# Designing a minibinder against a Beograduvirus RusA family protein

The target is an endodeoxyribonuclease RusA family protein from Beograduvirus.

Target sequence: MGAGRVFTMHIYKLPLPPSLNRIWRAVNGGVKLSKDARAWNAKAAAALPTGRVVTLKGRLRVTIFVHGPLKLKAVAFDIGNREKILCDLLTKQRVWEDDSQIDELLIFRGACEGQGFVVVQIEELT

Starting binder: SKIDEIIELLRIFNVVTLTVDEKKGIMIVKAPDAKTGKEKELKLPMSESVKTLKKEITAFLLEGVPEEDRTPSQKAALQ

Backbone model:
Amino acid sequence: MGAGRVFTMHIYKLPLPPSLNRIWRAVNGGVKLSKDARAWNAKAAAALPTGRVVTLKGRLRVTIFVHGPLKLKAVAFDIGNREKILCDLLTKQRVWEDDSQIDELLIFRGACEGQGFVVVQIEELT
Amino acid sequence: SKIDEIIELLRIFNVVTLTVDEKKGIMIVKAPDAKTGKEKELKLPMSESVKTLKKEITAFLLEGVPEEDRTPSQKAALQ
């Protein structure tokens, strides 16, 4: 309540992640990250701040707005299947410690725009 | 609500942290400076109108951003 309550939300705009079926490729009896996934990882990491990034340690509400590219405006594309690579990147970049911290995950369709992007909102639940 | 309208505004920028301190009645916006990359901070009283808050936050976040690097949504928010 008013006894010192503090609300904090972190908002990141990142490139649109590849869909799940484009993340992995089979090679020599195993799997490796696809060229698209590696390129996305590099681009998204560069979009995150390099300085004083506070690693979140609490329980999290994560809200993702998926904005498809303009060329998909007339197509009702799936808004799921991109969140795994996104959360893996945020974990690797130490935005949070582990994606098991996520107690609430919401995914919304955003307006199609340009080449597409995602907006990630992160709120600590305490 | 006023906070929801501010969150909606913040979605058109790249990296933003919003903190609301209900006890002090202030809103704090943090973002990397466009030219230096160092964190900058804006504190605003929650008592300000949502129109004023949006205008001040937008000007703050776009400081040092060349006109050609601004998105249409960002340009519209300045009006």

All structures and outcomes here are computed predictions, untested by experiment.

Round 1. L18T replaces the binder's Leu18, a strand residue whose backbone hydrogen-bonds to target Met9. In the L18T variant, the binder's predicted hold on the target is weaker, so the starting design remains the baseline, the best design so far. Thr18 keeps the backbone bond, and binder Ile3 settles against target Phe7. The contacts do not explain the loss, though a small polar side chain may fill this space less well than leucine.

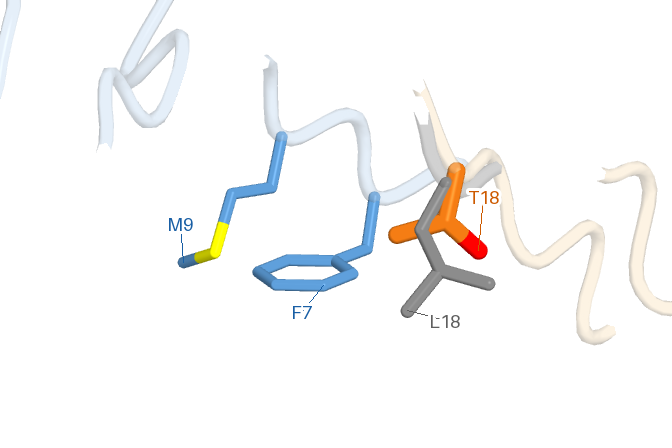
L18T near target Phe7 and Met9, with the old side chain in gray, the new one in orange and target residues in blue. In every panel, a dashed line is a polar contact in that particular model; only those that persist from model to model count as bonds in the text.

Round 2. I7L/L10K/T17W changes binder Ile7, which rests on target Phe7 and Met9 from the first helix; Leu10, which meets target Ile11; and Thr17, which touches and hydrogen-bonds to target His10. The set is predicted to render the binder far less potent at binding the target. The binder can no longer be placed with confidence, so its new contacts are unknown. Charge at a hydrophobic contact or tryptophan's bulk could be responsible.

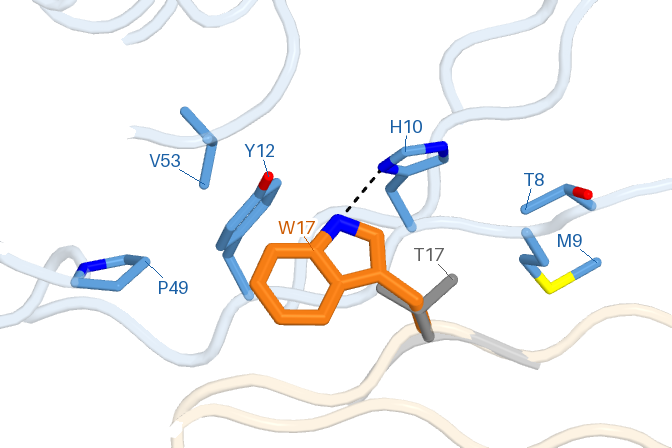
T17W, with target Thr8, Met9, His10, Tyr12, Pro49 and Val53.

Round 3. L18H again replaces binder Leu18, the backbone partner of target Met9. It would seem that L18H leaves predicted affinity for the target lower. The backbone bond survives and binder Glu22 gains hydrogen bonds to the backbone of target Gly4 and Arg5, but binder Ile7 and Val20 both lose target Phe7. As with threonine, a polar side chain probably suits these hydrophobic surroundings poorly.

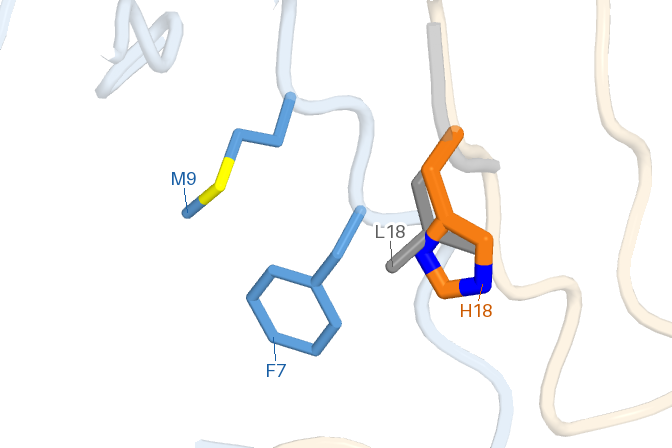
L18H, with target Phe7 and Met9.

Round 4. R11K/V16E/E39T alters binder Arg11, a helix residue that lies across target Phe65 and Val119 and hydrogen-bonds to Gln121. It also replaces Val16, backbone-paired with target Ile11, and Glu39, which grazes target Arg52. In this variant, the computed hold on the target is much weaker. Lys11 retains only Phe65, Glu16 stays paired and adds Pro49, and Thr39 makes no lasting contact. Binder Asn14 also loses its backbone bond to target Lys13. Positive charge alone apparently cannot reproduce arginine's contacts, though the other replacements may share the blame.

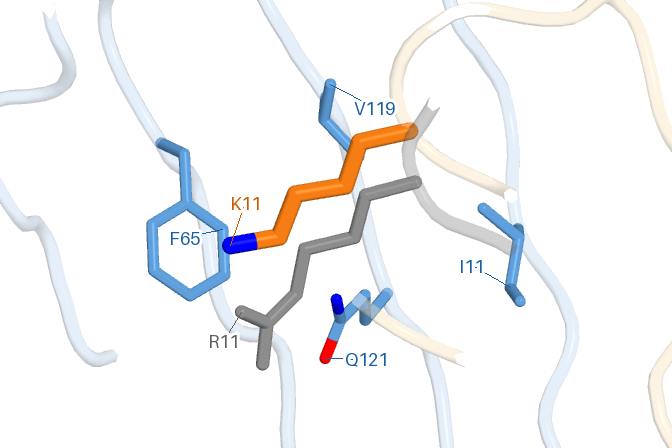
R11K, with target Ile11, Phe65, Val119 and Gln121.

Round 5. R11W changes only binder Arg11, the partner of target Phe65, Val119 and Gln121. The replacement is expected to render the binder far less potent at binding the target. Yet Trp11 reaches the same residues and still hydrogen-bonds to Gln121, while binder Ile7 loses target Phe7. These contacts hardly account for so large a drop. Arginine's combination of a flexible stem and a flat, charged tip may fit in a way that a rigid ring cannot.

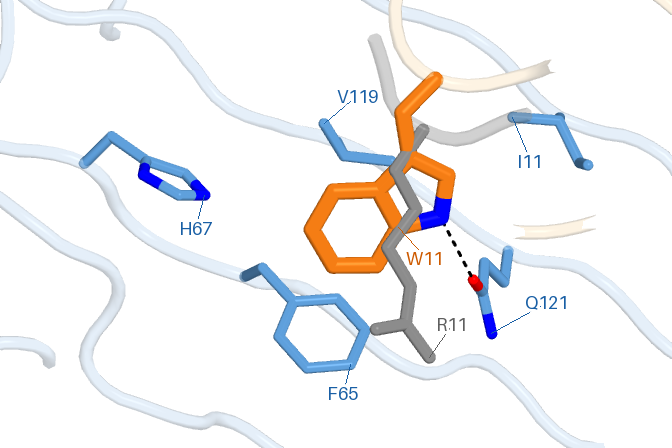
R11W, with target Ile11, Phe65, His67, Val119 and Gln121.

Round 6. I3A/V15P/E39D replaces binder Val15, which sits against target Tyr12 and Pro49, along with Ile3 and Glu39, which brush target Phe7 and Arg52 respectively. The set appears to leave modelled affinity lower. Ala3 and Pro15 keep their predecessors' contacts, while Asp39 has no persistent partner. Binder Asn14 trades its backbone bond to target Lys13 for contact with Tyr12 and Lys13. Proline's constrained backbone may distort this end of the strand, but its effect is not isolated.

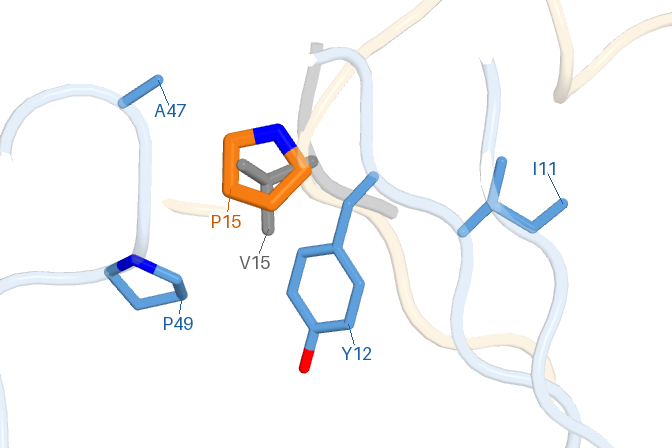
V15P, with target Ile11, Tyr12, Ala47 and Pro49.

Round 7. I7V/R11T/T17H changes binder Ile7 (against target Phe7 and Met9), Arg11 (against Phe65, Val119 and Gln121) and Thr17 (bonded to His10). The variant's predicted hold on the target is much weaker. Val7 keeps only Met9 and Thr11 only Val119, while His17 preserves the His10 interactions. Binder Glu22 gains a salt bridge to target Arg5, evidently too little to compensate. The shortened helix side chains plausibly fail to span the gap to the target.

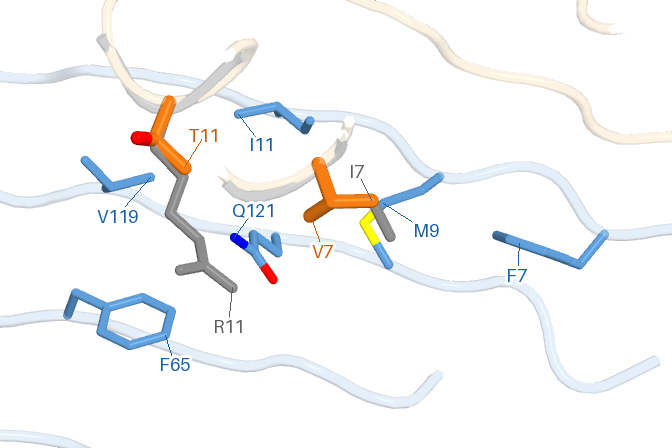
R11T and I7V, with target Phe7, Met9, Ile11, Phe65, Val119 and Gln121.

Round 8. R11Q/V16I/D21E replaces binder Arg11 (against target Phe65, Val119 and Gln121), Val16 (paired with Ile11) and Asp21, which skims Arg5 and Val6. The set renders the binder far less potent in the prediction. Gln11 reaches only Phe65, Ile16 stays paired, and Glu21 leans on Val6. The backbone bond from binder Asn14 to target Lys13 disappears. Losing arginine is the likeliest cause, since R11W alone produces a similarly large predicted drop.

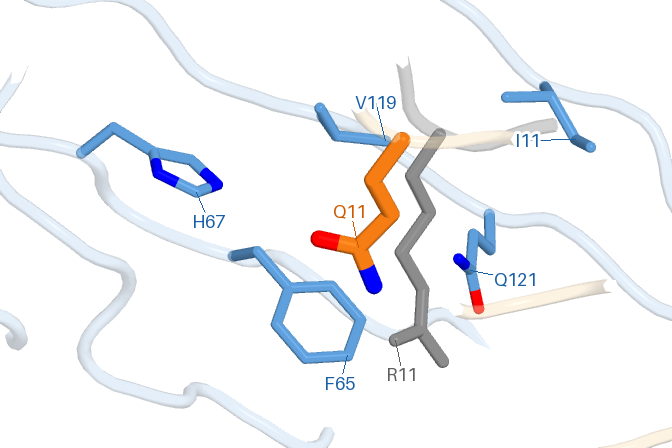
R11Q, with target Ile11, Phe65, His67, Val119 and Gln121.

Round 9. L10V shortens binder Leu10, which meets target Ile11 from the helix. It would seem that L10V leaves computed affinity for the target lower. Val10 still touches Ile11, so the contacts offer no direct explanation. Valine buries less surface than leucine and is less comfortable in a helix, and either could matter here.

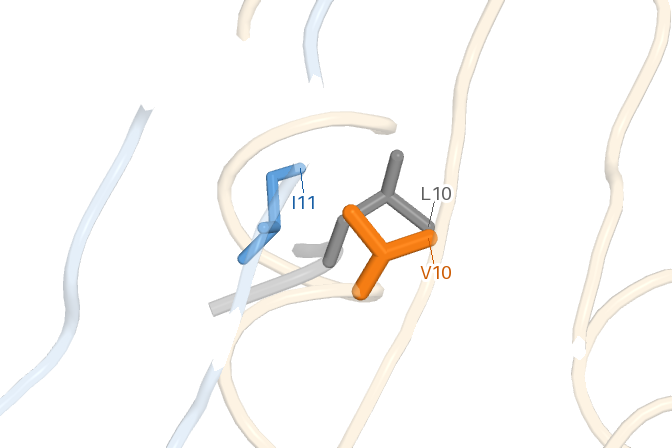
L10V, with target Ile11.

Round 10. V16N/V20L/K23L changes binder Val16 (paired with target Ile11), Val20 (backbone-bonded to Phe7 and resting against it) and Lys23 (a loop residue beside Gly4). In this variant, the modelled hold on the target is weaker. Asn16 and Leu20 keep the old interactions, but Leu23 scarcely reaches Gly4 and binder Ile7 loses target Phe7. Giving up two valines, whose branched shape favors strands, may contribute.

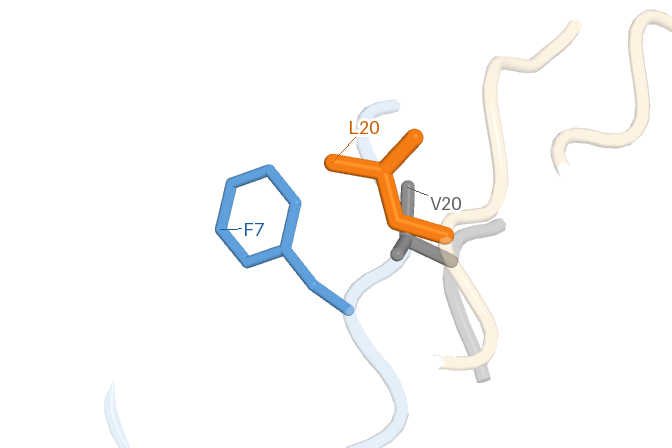
V20L, with target Phe7.

Round 11. I12R replaces binder Ile12, a helix residue in marginal contact with target Lys13. The replacement is predicted to render the binder neither appreciably more nor less potent, and it is not kept. Arg12 finds no stable partner, and the binder sits differently. Its Ile7 leaves target Phe7 and Met9, its Arg11 leaves Phe65, and its Val50 and Lys54 move onto Phe7, with Lys54 near the like-charged target Arg61. A similar result therefore need not mean the same interface.

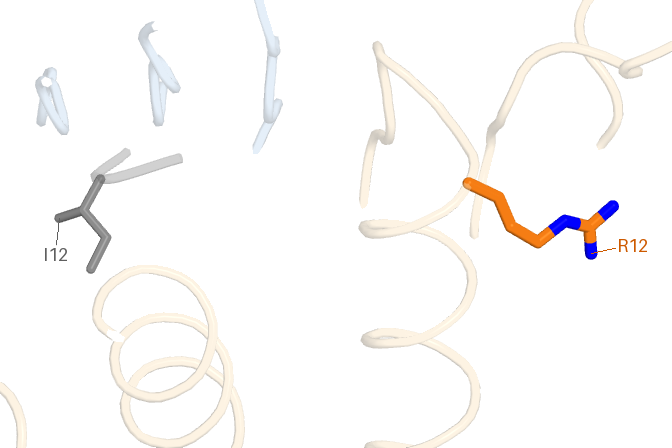
I12R, with the old binder overlaid on the new pose and no target residue near enough to draw.

Round 12. T17S removes a methyl group from binder Thr17, which touches and hydrogen-bonds to target His10. This appears to leave predicted affinity lower. Ser17 still touches His10 but loses the hydrogen bond despite keeping a hydroxyl. Binder Ile7 also loses target Phe7, while Glu22 gains a bond to the backbone of target Arg5. Threonine's methyl probably helps orient the hydroxyl and steady the strand.

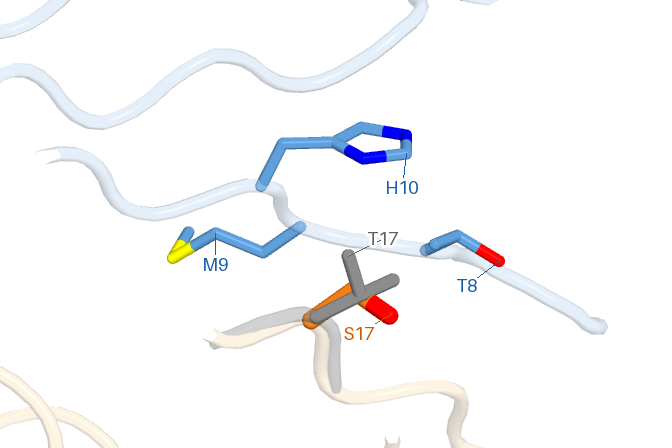
T17S, with target Thr8, Met9 and His10.

Round 13. T17N/L18F/V20I alters binder strand residues Thr17, Leu18 and Val20, which hydrogen-bond to target His10, Met9 and Phe7 respectively. The variant's computed hold on the target is weaker. Asn17 keeps the hydrogen bond but no longer nestles against His10, Phe18 adds contact with Phe7, and Ile20 behaves like valine. Extra hydrophobic bulk is apparently not enough and may crowd Phe7, although no single replacement can be blamed.

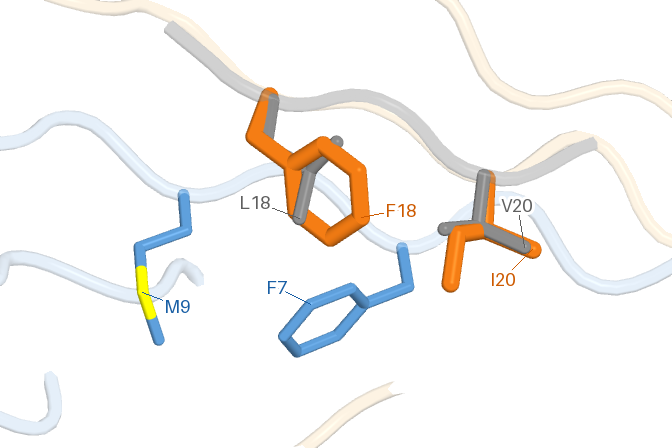
V20I and L18F, with target Phe7 and Met9.

Round 14. I7A trims binder Ile7, which covers target Phe7 and Met9. The replacement is expected to render the binder less potent at binding the target. Ala7 keeps Met9 but loses Phe7, as valine does in round 7. Binder Ile3 picks up Phe7 and Arg11 picks up target Ile11, without making good the loss. Isoleucine's size seems necessary to bridge this hydrophobic patch.

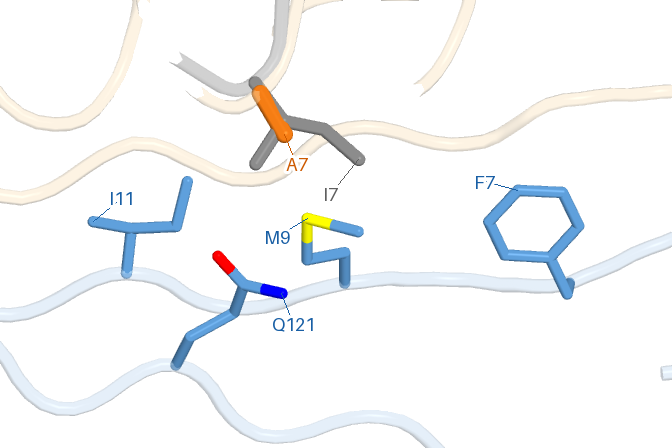
I7A, with target Phe7, Met9, Ile11 and Gln121.

Round 15. F13H replaces binder Phe13, a loop residue that only brushes target Lys13. It would seem that F13H leaves modelled affinity lower. His13 keeps that faint contact, but the binder repositions much as in round 11. Its Ile7 leaves target Phe7 and Met9, its Arg11 leaves Phe65, and its Val50 and Lys54 meet Phe7 instead. Phe13 may support the binder's own structure between helix and strand.

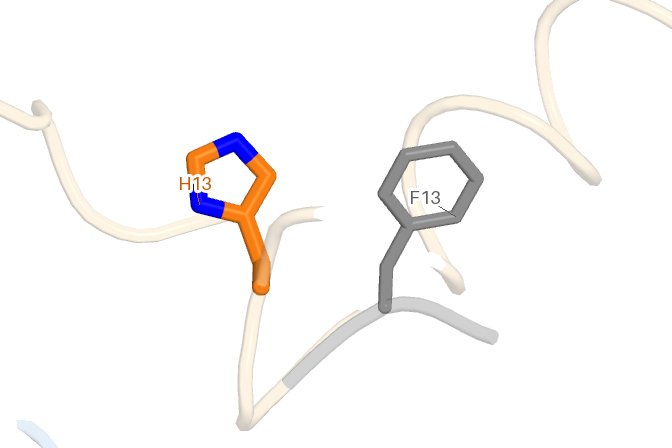
F13H, with no target residue near enough to draw.

Round 16. E41T replaces binder Glu41, which lies in the third strand and has no regular contact with the target. In the E41T variant, the binder's predicted hold on the target is stronger, and this design becomes the baseline. Thr41 makes no lasting contact either, so the interface does not explain the gain. Threonine favors strands and may stabilize the binder's own sheet.

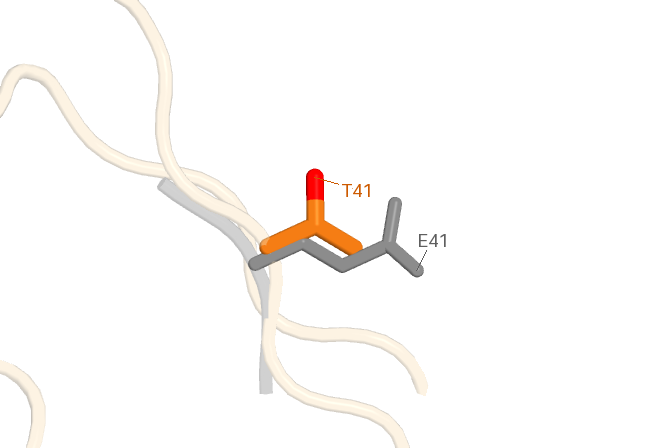
E41T, with no target residue near enough to draw.

Round 17. R11W/N14F/V15N changes binder Arg11 (against target Phe65, Val119 and Gln121), Asn14 (backbone-bonded to Lys13) and Val15 (against Tyr12 and Pro49). The set is predicted to render the binder far less potent than the E41T baseline. Trp11 keeps Phe65 and Gln121 but loses Val119. Phe14 touches Val119 and Lys13 without the backbone bond, and Asn15 gives up Tyr12 while gaining a backbone bond to target Ile11. Given round 5, R11W could account for the drop by itself.

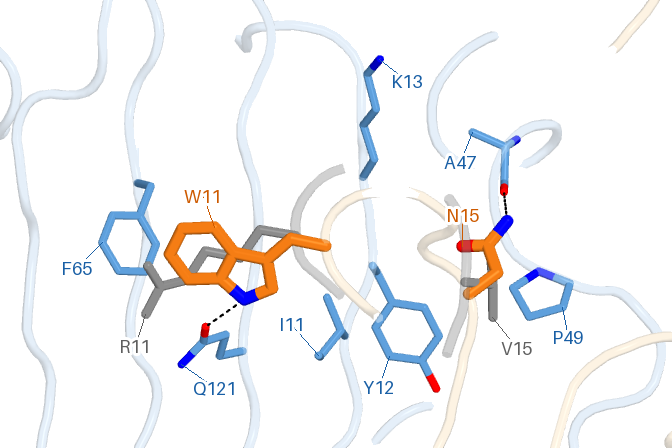
R11W and V15N, with target Ile11, Tyr12, Lys13, Ala47, Pro49, Phe65 and Gln121.

Round 18. V15G/V16I/D33S replaces binder Val15 (against target Tyr12 and Pro49), Val16 (paired with Ile11) and Asp33, which has no consistent target partner. The set appears to leave predicted affinity higher, and it joins E41T in the baseline. Gly15 swaps valine's contacts for a backbone bond to Ile11, Ile16 stays paired, and Ser33 stays uninvolved. Binder Asn14 exchanges its backbone pairing with target Lys13 for side-chain hydrogen bonds to the backbone of Lys13 and Ala47, while binder Thr19 loses its bond to target Thr8. Glycine's flexibility may let this turn settle closer, but the credit belongs to the set.

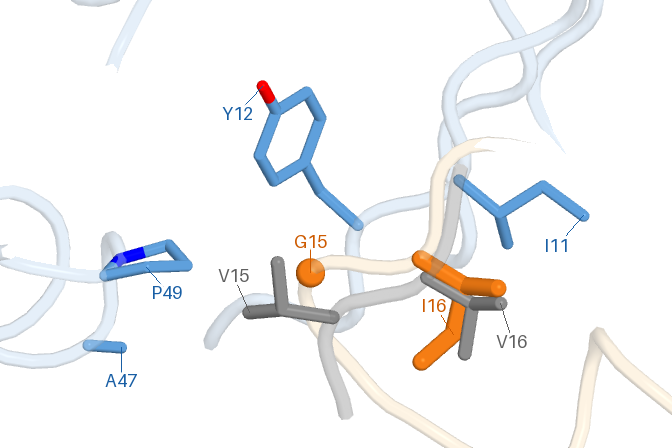
V15G and V16I, with target Ile11, Tyr12, Ala47 and Pro49.

Round 19. T17I replaces binder Thr17, the hydrogen-bonding neighbor of target His10. In the T17I variant, the computed hold on the target is weaker than the new baseline's. Ile17 touches His10 but cannot hydrogen-bond to it. Binder Thr19 regains target Thr8 and Asp21 meets Val6, while Ile3 loses Phe7. Taken with T17S, this suggests that the position benefits from both threonine's branching and its hydroxyl.

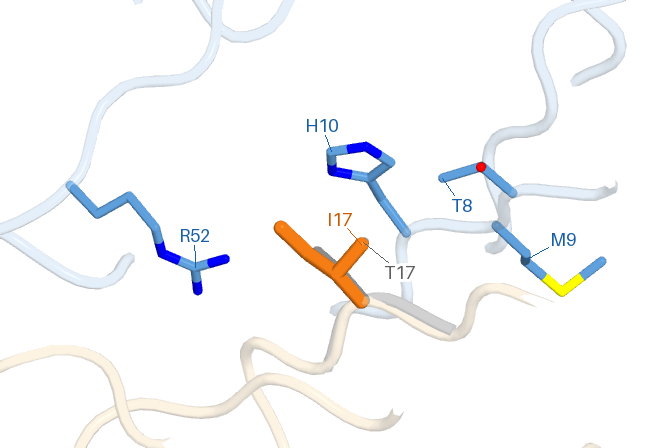
T17I, with target Thr8, Met9, His10 and Arg52.

The best design overall is that of round 18, carrying V15G/V16I/D33S/E41T. It is predicted to bind better than the starting design, and its interface is modelled with confidence.

Final binder: SKIDEIIELLRIFNGITLTVDEKKGIMIVKAPSAKTGKEKTLKLPMSESVKTLKKEITAFLLEGVPEEDRTPSQKAALQ

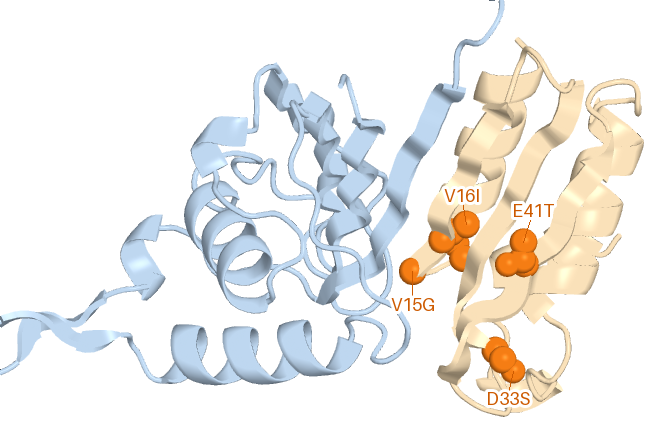
The final complex, with the target in pale blue, the binder in pale orange and side chains that differ from the start as orange spheres.

For this target, the predictions favor a binder strand that pairs with the target's backbone, using Gly15 and Ile16 against Ile11, Leu18 against Met9, Val20 against Phe7 and Glu22 against Arg5. Along that strand they favor threonine at position 17 to engage target His10, and moderately sized aliphatic side chains at 18 and 20. The adjoining helix should cover target Phe7, Met9 and Ile11 with Ile7 and Leu10. The clearest preference is for Arg11 across target Phe65, Val119 and Gln121, since every variant lacking it is predicted to bind far more weakly.

At the turn, the predictions favor keeping binder Phe13 and Asn14, with Gly15 and Ile16 supported only as a set with Ser33. Away from the interface, they favor Thr41. They argue against shortening binder positions 7 and 10, placing polar residues at 18, removing threonine's methyl or hydroxyl at 17, and assuming that a larger side chain with similar contacts will do the same job.